# Side-chain edits in a minibinder against RsfS

The target is the ribosomal silencing factor RsfS from Gammaproteobacteria.

Target sequence: MKDIIVAAIEDAKGNDITVIDVQHLTQVTDYMIIVSGTSNRHIQTIAETAYLQAAKHGIEKLGIEGLGKSEWVVVDFADVVLHVMSPPAREHYNIECLWDISQTSAENSTED

Starting binder: SPPFAASAAALARRAAPKSRRLYRLAKDMGREAREHPEISAEEILRRNARELNRLVGRVFGLQVVGAAELGDGSLIFFMIPAPN

Co-folded model of the target and the binder:
């Protein structure tokens, strides 16, 4: 499932794809995927391409939130939760850094 | 453990076969957000946090630590594993 959704958002020219495995941390979903779109229309196209391509492989979305007014759209594929976000929204909410082990901040400091 | 984000609706969909009370609470919070755009997502969470986190902790082993609102009025919850 995850690989089908990643391929679809790549086909829609989504930017900066991050895939986070959460299946050993919660039973709510297996993967959180974050991708950026460059405009509200591009965000909508990424989300629609994802659920249309998933449907071709027998994967029906359970729901979608944020569509139509979109700096941030969420698509629920049950085992995957897809976040399609503008770069400003992605930076502001920083949801992928919550999973990031950037607690190794010595590596994030320039050239310690 | 790192947190994750999902909509209140996504959480409610998973709660429906497991907890009628959690399903209703998640749906009621979403309705409040849509009906009262003057109230922040964080305030809606604060008003409901005790009951929400009791139910989410019991059903999913999680706690909700933040919230945001999407452009269509939908709520997003930020969640981490519940403390023991």
């Amino acid at each position: 499932m995850k690989d089908i959704i990643v391929a679809a958002i790549e086909d829609a020219k989504g930017n900066d794809i991050t895939v986070i495995d959460v299946q050993h941390l919660t039973q709510v979903t297996d993967y959180m995927i974050i991708v950026s779109g460059t405009s509200n229309r591009h965000i909508q196209t990424i989300a629609e391409t994802a659920y249309l391509q998933a449907a071709k492989h027998g994967i029906e979305k359970l729901g979608i939130e944020g569509l139509g007014k979109s700096e941030w759209v969420v698509v629920d594929f049950a085992d995957v939760v897809l976040h399609v976000m503008s770069p400003p929204a992605r930076e502001h909410y920083n949801i992928e850094c919550l999973w990031d082990i950037s607690q190794t901040s010595a590596e994030n400091s320039t050239e310690d | 453990s790192p947190p994750f984000a999902a909509s209140a609706a996504a959480l409610a969909r998973r709660a429906a076969p497991k907890s009628r009370r959690l399903y209703r609470l998640a749906k009621d919070m979403g309705r409040e957000a849509r009906e009262h755009p003057e109230i922040s997502a964080e305030e809606i969470l604060r008003r409901n946090a005790r009951e929400l986190n009791r139910l989410v902790g019991r059903v999913f082993g999680l706690q909700v630590v933040g919230a945001a609102e999407l452009g269509d009025g939908s709520l997003i919850f930020f969640m981490i594993p519940a403390p023991n």

Every structure here is a computed model of binder and target, and every outcome is a prediction rather than a measurement.

## 1. R13L

The starting binder is our first baseline. R13L replaces an arginine in its first helix that lies against target L62 and forms salt bridges with target E65 and D76. The variant is predicted to bind worse, and we drop it.

Leucine only grazes target L62 and D76, and binder A9 loses contact with E65. The likely cost is the missing positive charge between two acidic side chains.

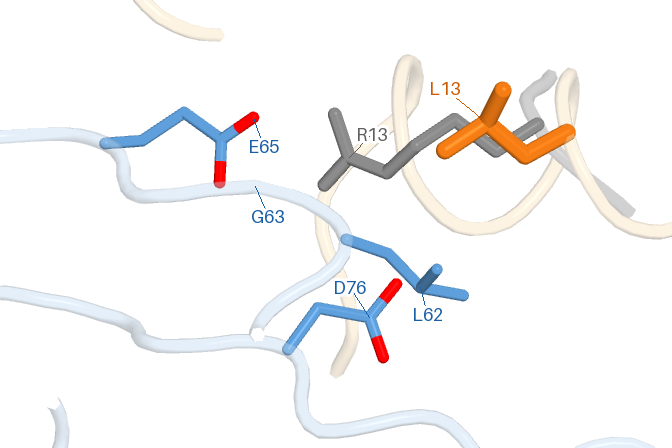
R13L, with the old side chain in gray, the new one in orange, and target L62, E65 and D76 in blue. Only one of the repeated predictions is pictured each time, with dashes for its possible hydrogen bonds; some don't hold up in repeat predictions, and the text doesn't count them.

## 2. F4H

Binder F4, in the first strand, rests against target V28, T29 and W99. The F4H edit decreases predicted affinity.

Histidine keeps V28 and hydrogen-bonds to target T26, but gives up T29 and W99, while binder F60 loses V28. The new hydrogen bond apparently does not repay the loss of nonpolar contact.

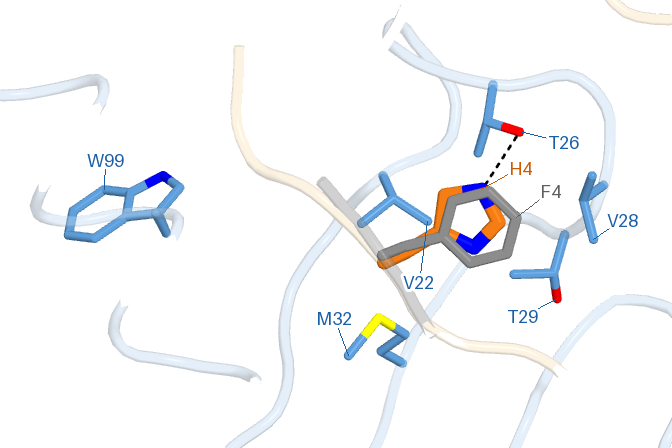
F4H beside target T26, V28, T29 and W99.

## 3. F4E+I76M

This design changes the same phenylalanine along with binder I76, a third-strand residue touching target W72. With F4E+I76M, the binder is expected to hold the target far less firmly.

Glutamate retains only V28, methionine reaches target W72 and V74, and binder A10 loses target D76. A charge on a largely nonpolar patch is a plausible cause, though the two edits are not separated.

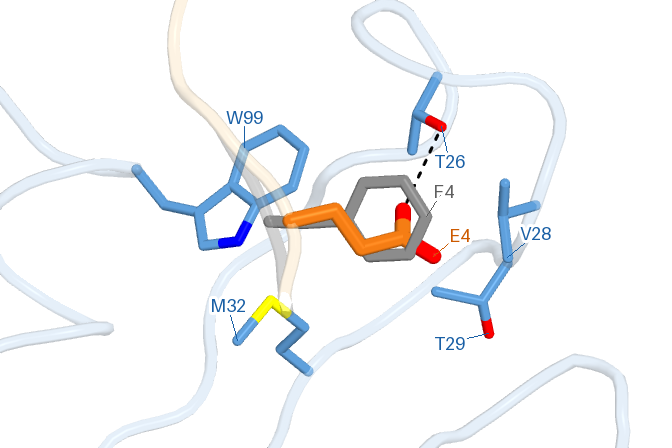
F4E beside target V28, T29 and W99.

## 4. G71I+D72K

Both edits fall in a binder loop, where G71 brushes target K69 and D72 sits against target G66, hydrogen-bonding to its backbone. The prediction for G71I+D72K is a large impairment.

The model cannot place this binder reliably, so there are no new contacts to read. Isoleucine may restrict a turn that glycine allows, and lysine cannot accept a hydrogen bond as aspartate does. Either could matter.

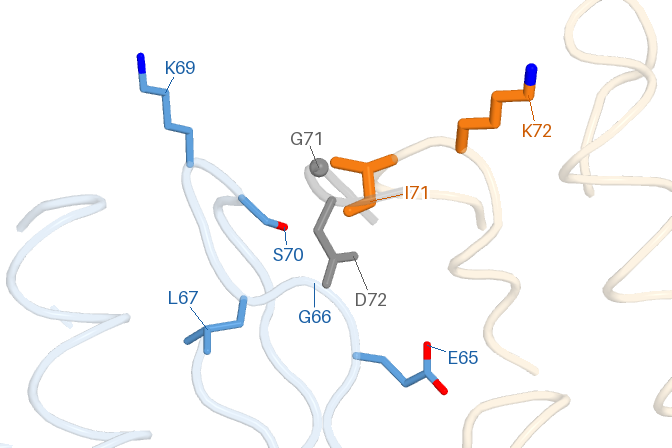
G71I+D72K near target G66 and K69.

## 5. F4V+R14M

Binder F4, the partner of target V28, T29 and W99, now changes together with R14. This first-helix arginine touches V28, hydrogen-bonds to the backbone of target V28 and A78, and forms a salt bridge with target D76. Computed binding strength for F4V+R14M is far lower than for the baseline.

No dependable complex emerges. Methionine cannot reproduce arginine's polar bonds, and valine may be too short for its site, but we cannot apportion the loss.

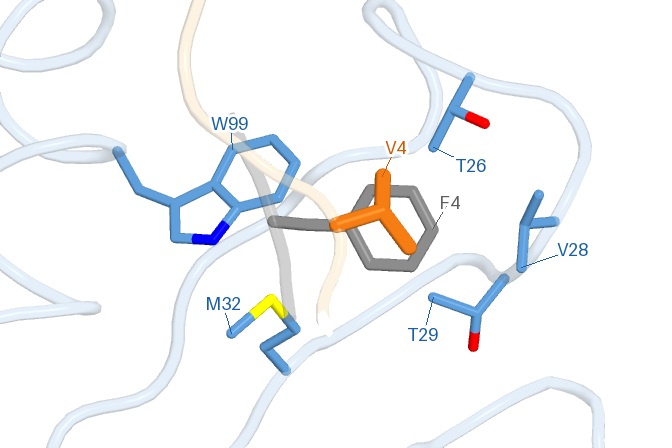
F4V near target V28, T29 and W99.

## 6. A68P

Binder A68, in the second strand, touches target Y93. Of the baseline and the A68P variant, the better predicted binder is the baseline, by a wide margin.

The variant's position on the target is uncertain. Proline lacks a backbone NH and restricts backbone angles, so it probably distorts the strand.

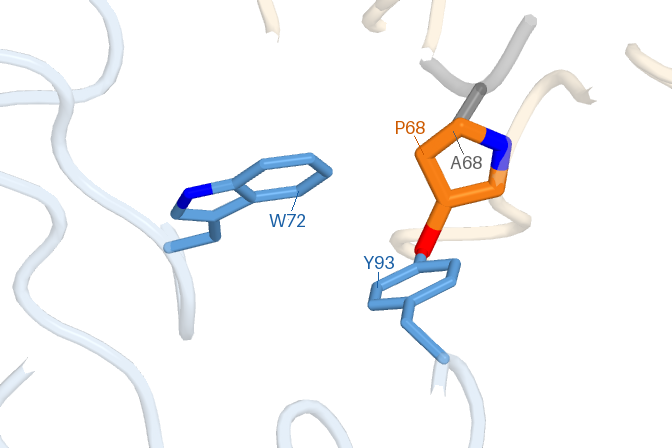
A68P beside target W72 and Y93.

## 7. A68L+D72E

A68L+D72E enlarges the binder alanine facing target Y93 and lengthens the loop aspartate bonded to target G66. This variant is dropped, with far worse predicted binding.

It finds no convincing placement. Leucine may crowd the target's aromatic rings, although this design alone cannot distinguish that from an effect of the longer acid.

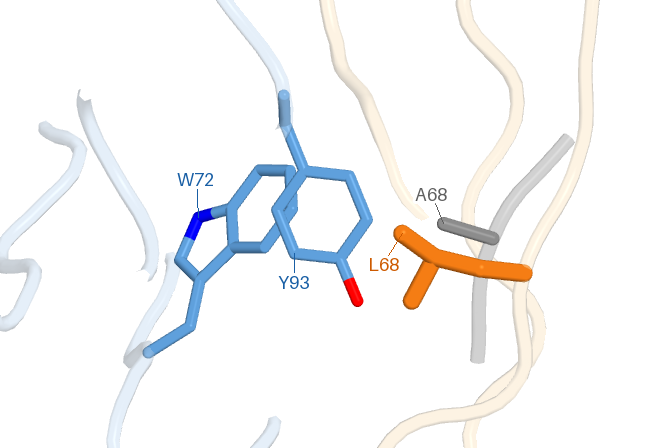
A68L beside target W72 and Y93.

## 8. F4I

We return to binder F4 and its contacts with target V28, T29 and W99, substituting a branched aliphatic side chain. The F4I edit increases predicted affinity, and the variant becomes the baseline.

Isoleucine settles against different target residues: V22, L25, T26 and M32. Binder P2 gains target I20 and P3 gains target I95, though A9 loses target E65. Isoleucine suits strands, and its shape seems to fit this nonpolar patch better than a flat ring does.

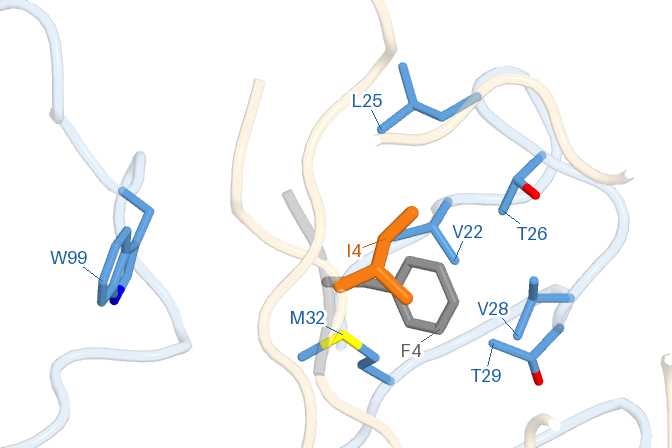
F4I among target V22, L25, T26, V28, M32 and W99.

## 9. L11Y+D72E

Binder L11, in the first helix, only skims target V28, while D72 bonds to target G66. With L11Y+D72E, the binder is predicted to hold the target about as firmly, so the baseline stays.

Tyrosine makes fuller contact with V28, but glutamate has no lasting partner. Binder P3, I4 and L62 lose target L98, L25 and T26, respectively. Gains and losses may cancel. Since D72E is tolerated here, A68L becomes the likelier problem in design 7.

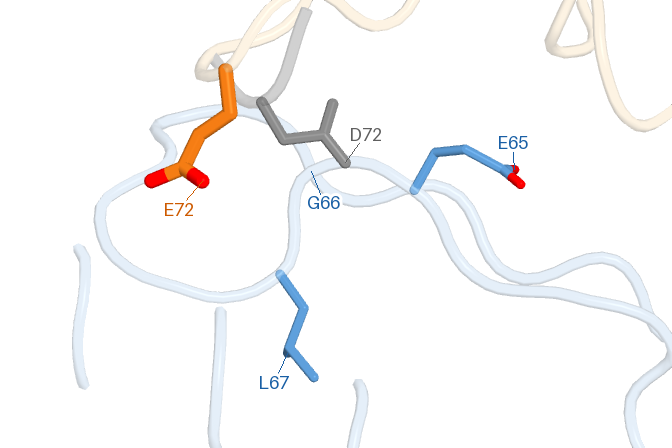
D72E near target E65, G66 and L67.

## 10. L11K+L62K

Two binder leucines become lysines: L11, at the edge of target V28, and second-strand L62, which touches target T26. For L11K+L62K, the model points to a severe impairment.

The complex is too uncertain to interpret. Charges in place of these nonpolar side chains could disturb the interface, the binder's own fold, or both.

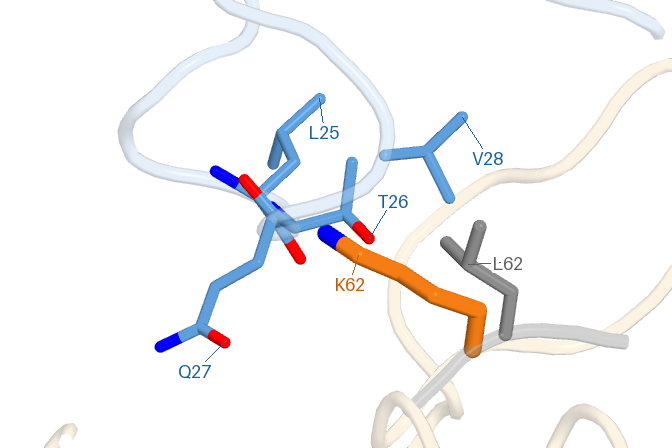
L62K, overlaid on the earlier design's pose, near target L25, T26 and V28.

## 11. L62F

Here binder L62, the neighbor of target T26, changes alone and stays nonpolar. Modeled binding strength for L62F is much lower than for the baseline.

Phenylalanine touches target L25 and T26, while binder I4 loses L25. The ring may intrude on I4's space. Yet design 9 loses that same contact without a net penalty, so the contacts do not explain the size of this drop.

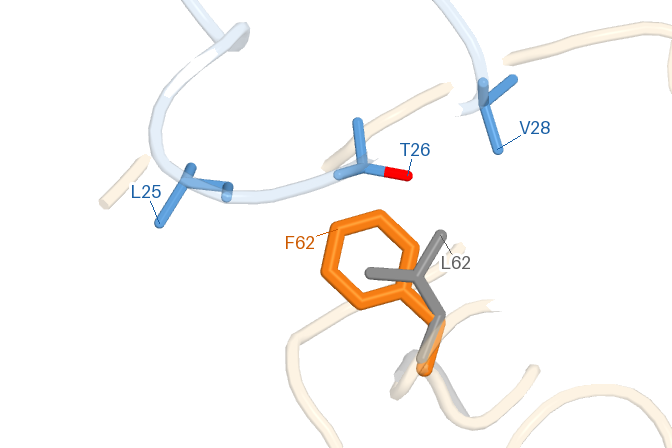
L62F beside target L25, T26 and V28.

## 12. A5Q+L70F

Binder A5, in the first strand, makes a backbone hydrogen bond to target H83 and touches target I95. Binder L70, in the second strand, lies across target E65, G66 and W72. Between the baseline and A5Q+L70F, the prediction strongly favors the baseline.

No trustworthy binding arrangement appears. Both edits add bulk where the chains already meet, so crowding at either site is plausible.

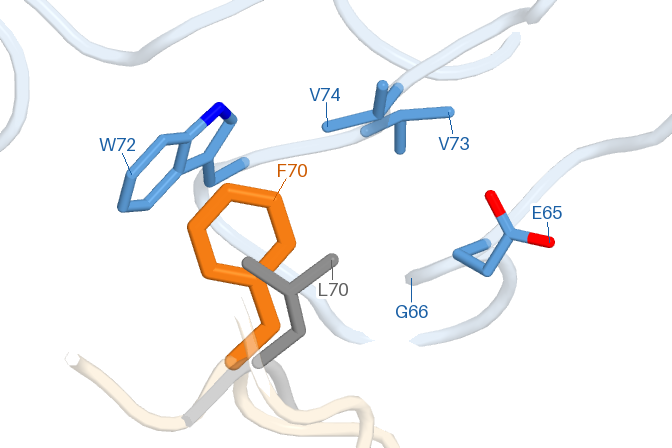
L70F, overlaid on the earlier design's pose, near target E65, G66 and W72.

## 13. A68S+L70F

The same edit at binder L70 now accompanies a serine at A68, which in this baseline touches target W72 and Y93. The A68S+L70F variant is predicted to bind far worse and is set aside.

Again the binder's placement is unresolved. Two poor designs sharing L70F cast suspicion on it, but neither isolates it, and burying a serine hydroxyl could carry its own cost.

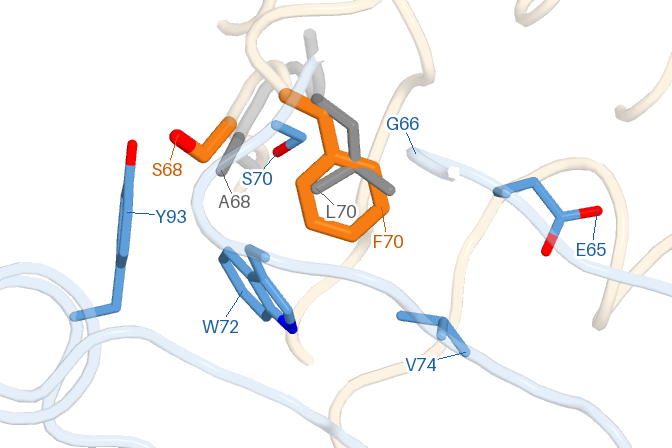
A68S+L70F near target E65, G66, W72 and Y93.

## 14. L70A

L70A trims the binder leucine that spans target E65, G66 and W72 to a methyl group. The edit lowers the binder's computed affinity.

Alanine scarcely reaches G66 and W72. Binder G71 gains a backbone-to-backbone hydrogen bond with W72, while P3 loses target I95. Leucine probably fills space here that the new bond cannot make up for.

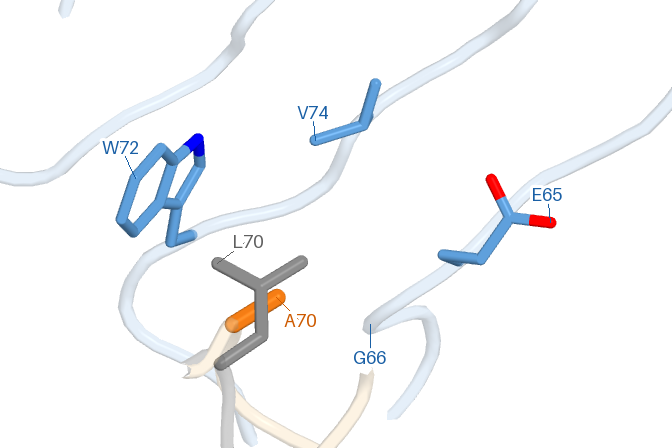
L70A beside target E65, G66 and W72.

## 15. S1L+P3Y

In the binder's N-terminal loop, S1 touches target L25, and P3 touches target I95, C97, L98 and W99. With S1L+P3Y, the expected grip on the target is about the same, and neither edit is carried forward.

Leucine keeps L25. Tyrosine keeps I95 and L98 and adds a hydrogen bond between its backbone and that of I95, but gives up C97 and W99. Binder I4 also loses target M32. This looks like a roughly even trade.

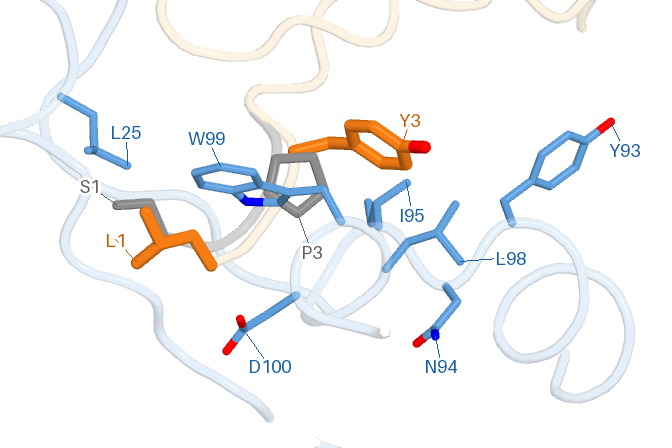
S1L+P3Y near target L25, I95, L98 and W99.

## 16. R13M

Binder R13 leans on target L62 and pairs with target E65 and D76. Methionine is also long and flexible, but uncharged. R13M is predicted to impair binding greatly.

The model yields no reliable complex. Taken with R13L, this suggests that the site needs arginine's charged tip as well as its reach.

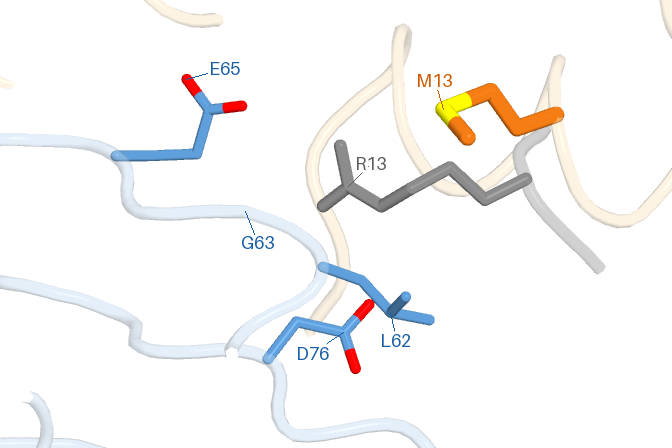
R13M near target L62, E65 and D76.

## 17. I76W+F78D

In the binder's third strand, I76 touches target W72, and F78 nestles among target W72, Y93, I95 and W99. Predicted binding strength for I76W+F78D falls far below the baseline's.

The variant has no well-defined seat on the target. Aspartate would bring a charge into a hydrophobic cluster, and tryptophan may be too large for position 76. Either or both could be responsible.

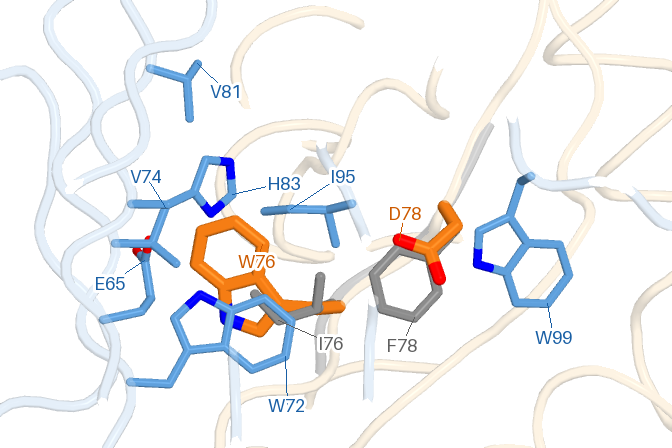
I76W+F78D, overlaid on the earlier design's pose, near target W72, V74, I95 and W99.

## 18. S7T+A26L

Binder S7, in the first strand, touches and hydrogen-bonds to target E65. Binder A26, in the second helix, has no consistent target contact. Of the baseline and S7T+A26L, the variant is by far the better predicted binder, and both edits join F4I in the baseline.

Threonine keeps the hydrogen bond and also reaches target V74, presumably through its extra methyl group. Binder A9 regains E65 and L11 gains target V28, while A68 loses target W72. L26 stays off the interface but might stabilize the binder's fold, so the credit belongs to the pair.

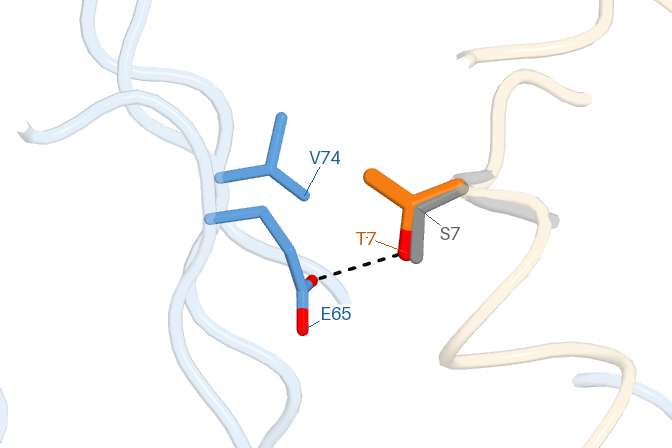
S7T beside target E65 and V74.

## 19. A6L+I76V

Binder A6, in the first strand, makes no persistent contact with the target, while I76 touches target W72. The A6L+I76V variant is predicted to bind better, and we keep it.

Leucine reaches target V28 and V81, and valine retains W72. Binder L62 gains V28 and A68 regains W72, while L11 loses V28 and F60 loses a backbone hydrogen bond to target T26. Leucine may cover unused nonpolar surface as valine eases the fit, but neither is tested alone.

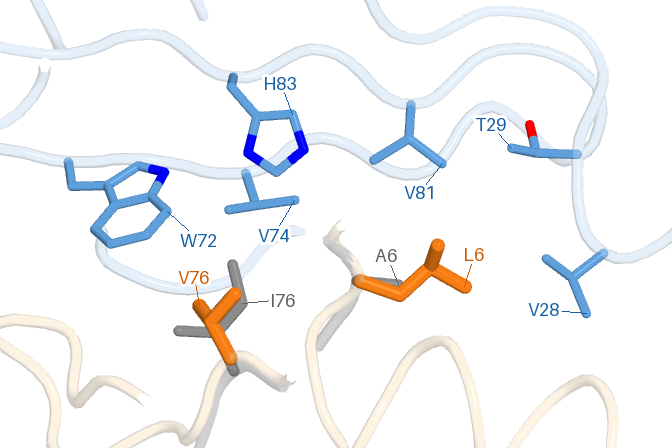
A6L+I76V near target V28, W72 and V81.

## The final design and what RsfS asks of a binder

The best design overall is F4I+A6L+S7T+A26L+I76V. It has a confidently modeled interface and is predicted to bind far better than the start.

Final binder: SPPIALTAAALARRAAPKSRRLYRLLKDMGREAREHPEISAEEILRRNARELNRLVGRVFGLQVVGAAELGDGSLVFFMIPAPN

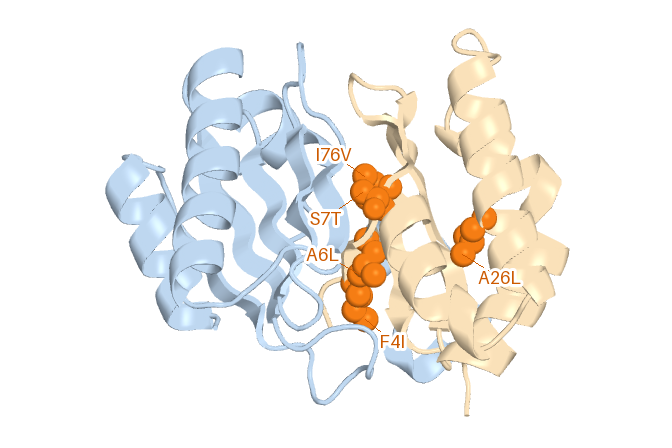
The final complex, with the target in pale blue, the binder in pale orange, and side chains that differ from the start as orange spheres.

The predictions favor well-fitted nonpolar side chains along the binder's strands. Isoleucine at position 4 suits the patch around target V22, L25 and M32, and it is the only improvement shown by a single edit. Leucine at 6 covers target V28 and V81, and leucine at 62 is preferred to phenylalanine beside target T26. Around target W72 and Y93, the favored set is a small alanine at 68, leucine at 70, valine at 76 and phenylalanine at 78, although much of that evidence comes from paired edits.

They also favor polar partners for target E65 and D76. Binder R13 pairs with both acids, R14 links D76 to the target's backbone, and T7 combines a hydrogen bond to E65 with nonpolar contact. Binder positions 1, 3, 11 and 72 appear to tolerate some substitutions.

The predictions argue against removing the charge at 13, placing histidine at 4 or proline at 68, enlarging 62 to a ring, or shrinking 70 to alanine. Paired edits add weaker warnings against charges at 4, 62 and 78, loss of arginine at 14, and extra bulk at 68 and 70. In these models, RsfS prefers arginines at its acidic patch and hydrophobic side chains of matching size and shape around it.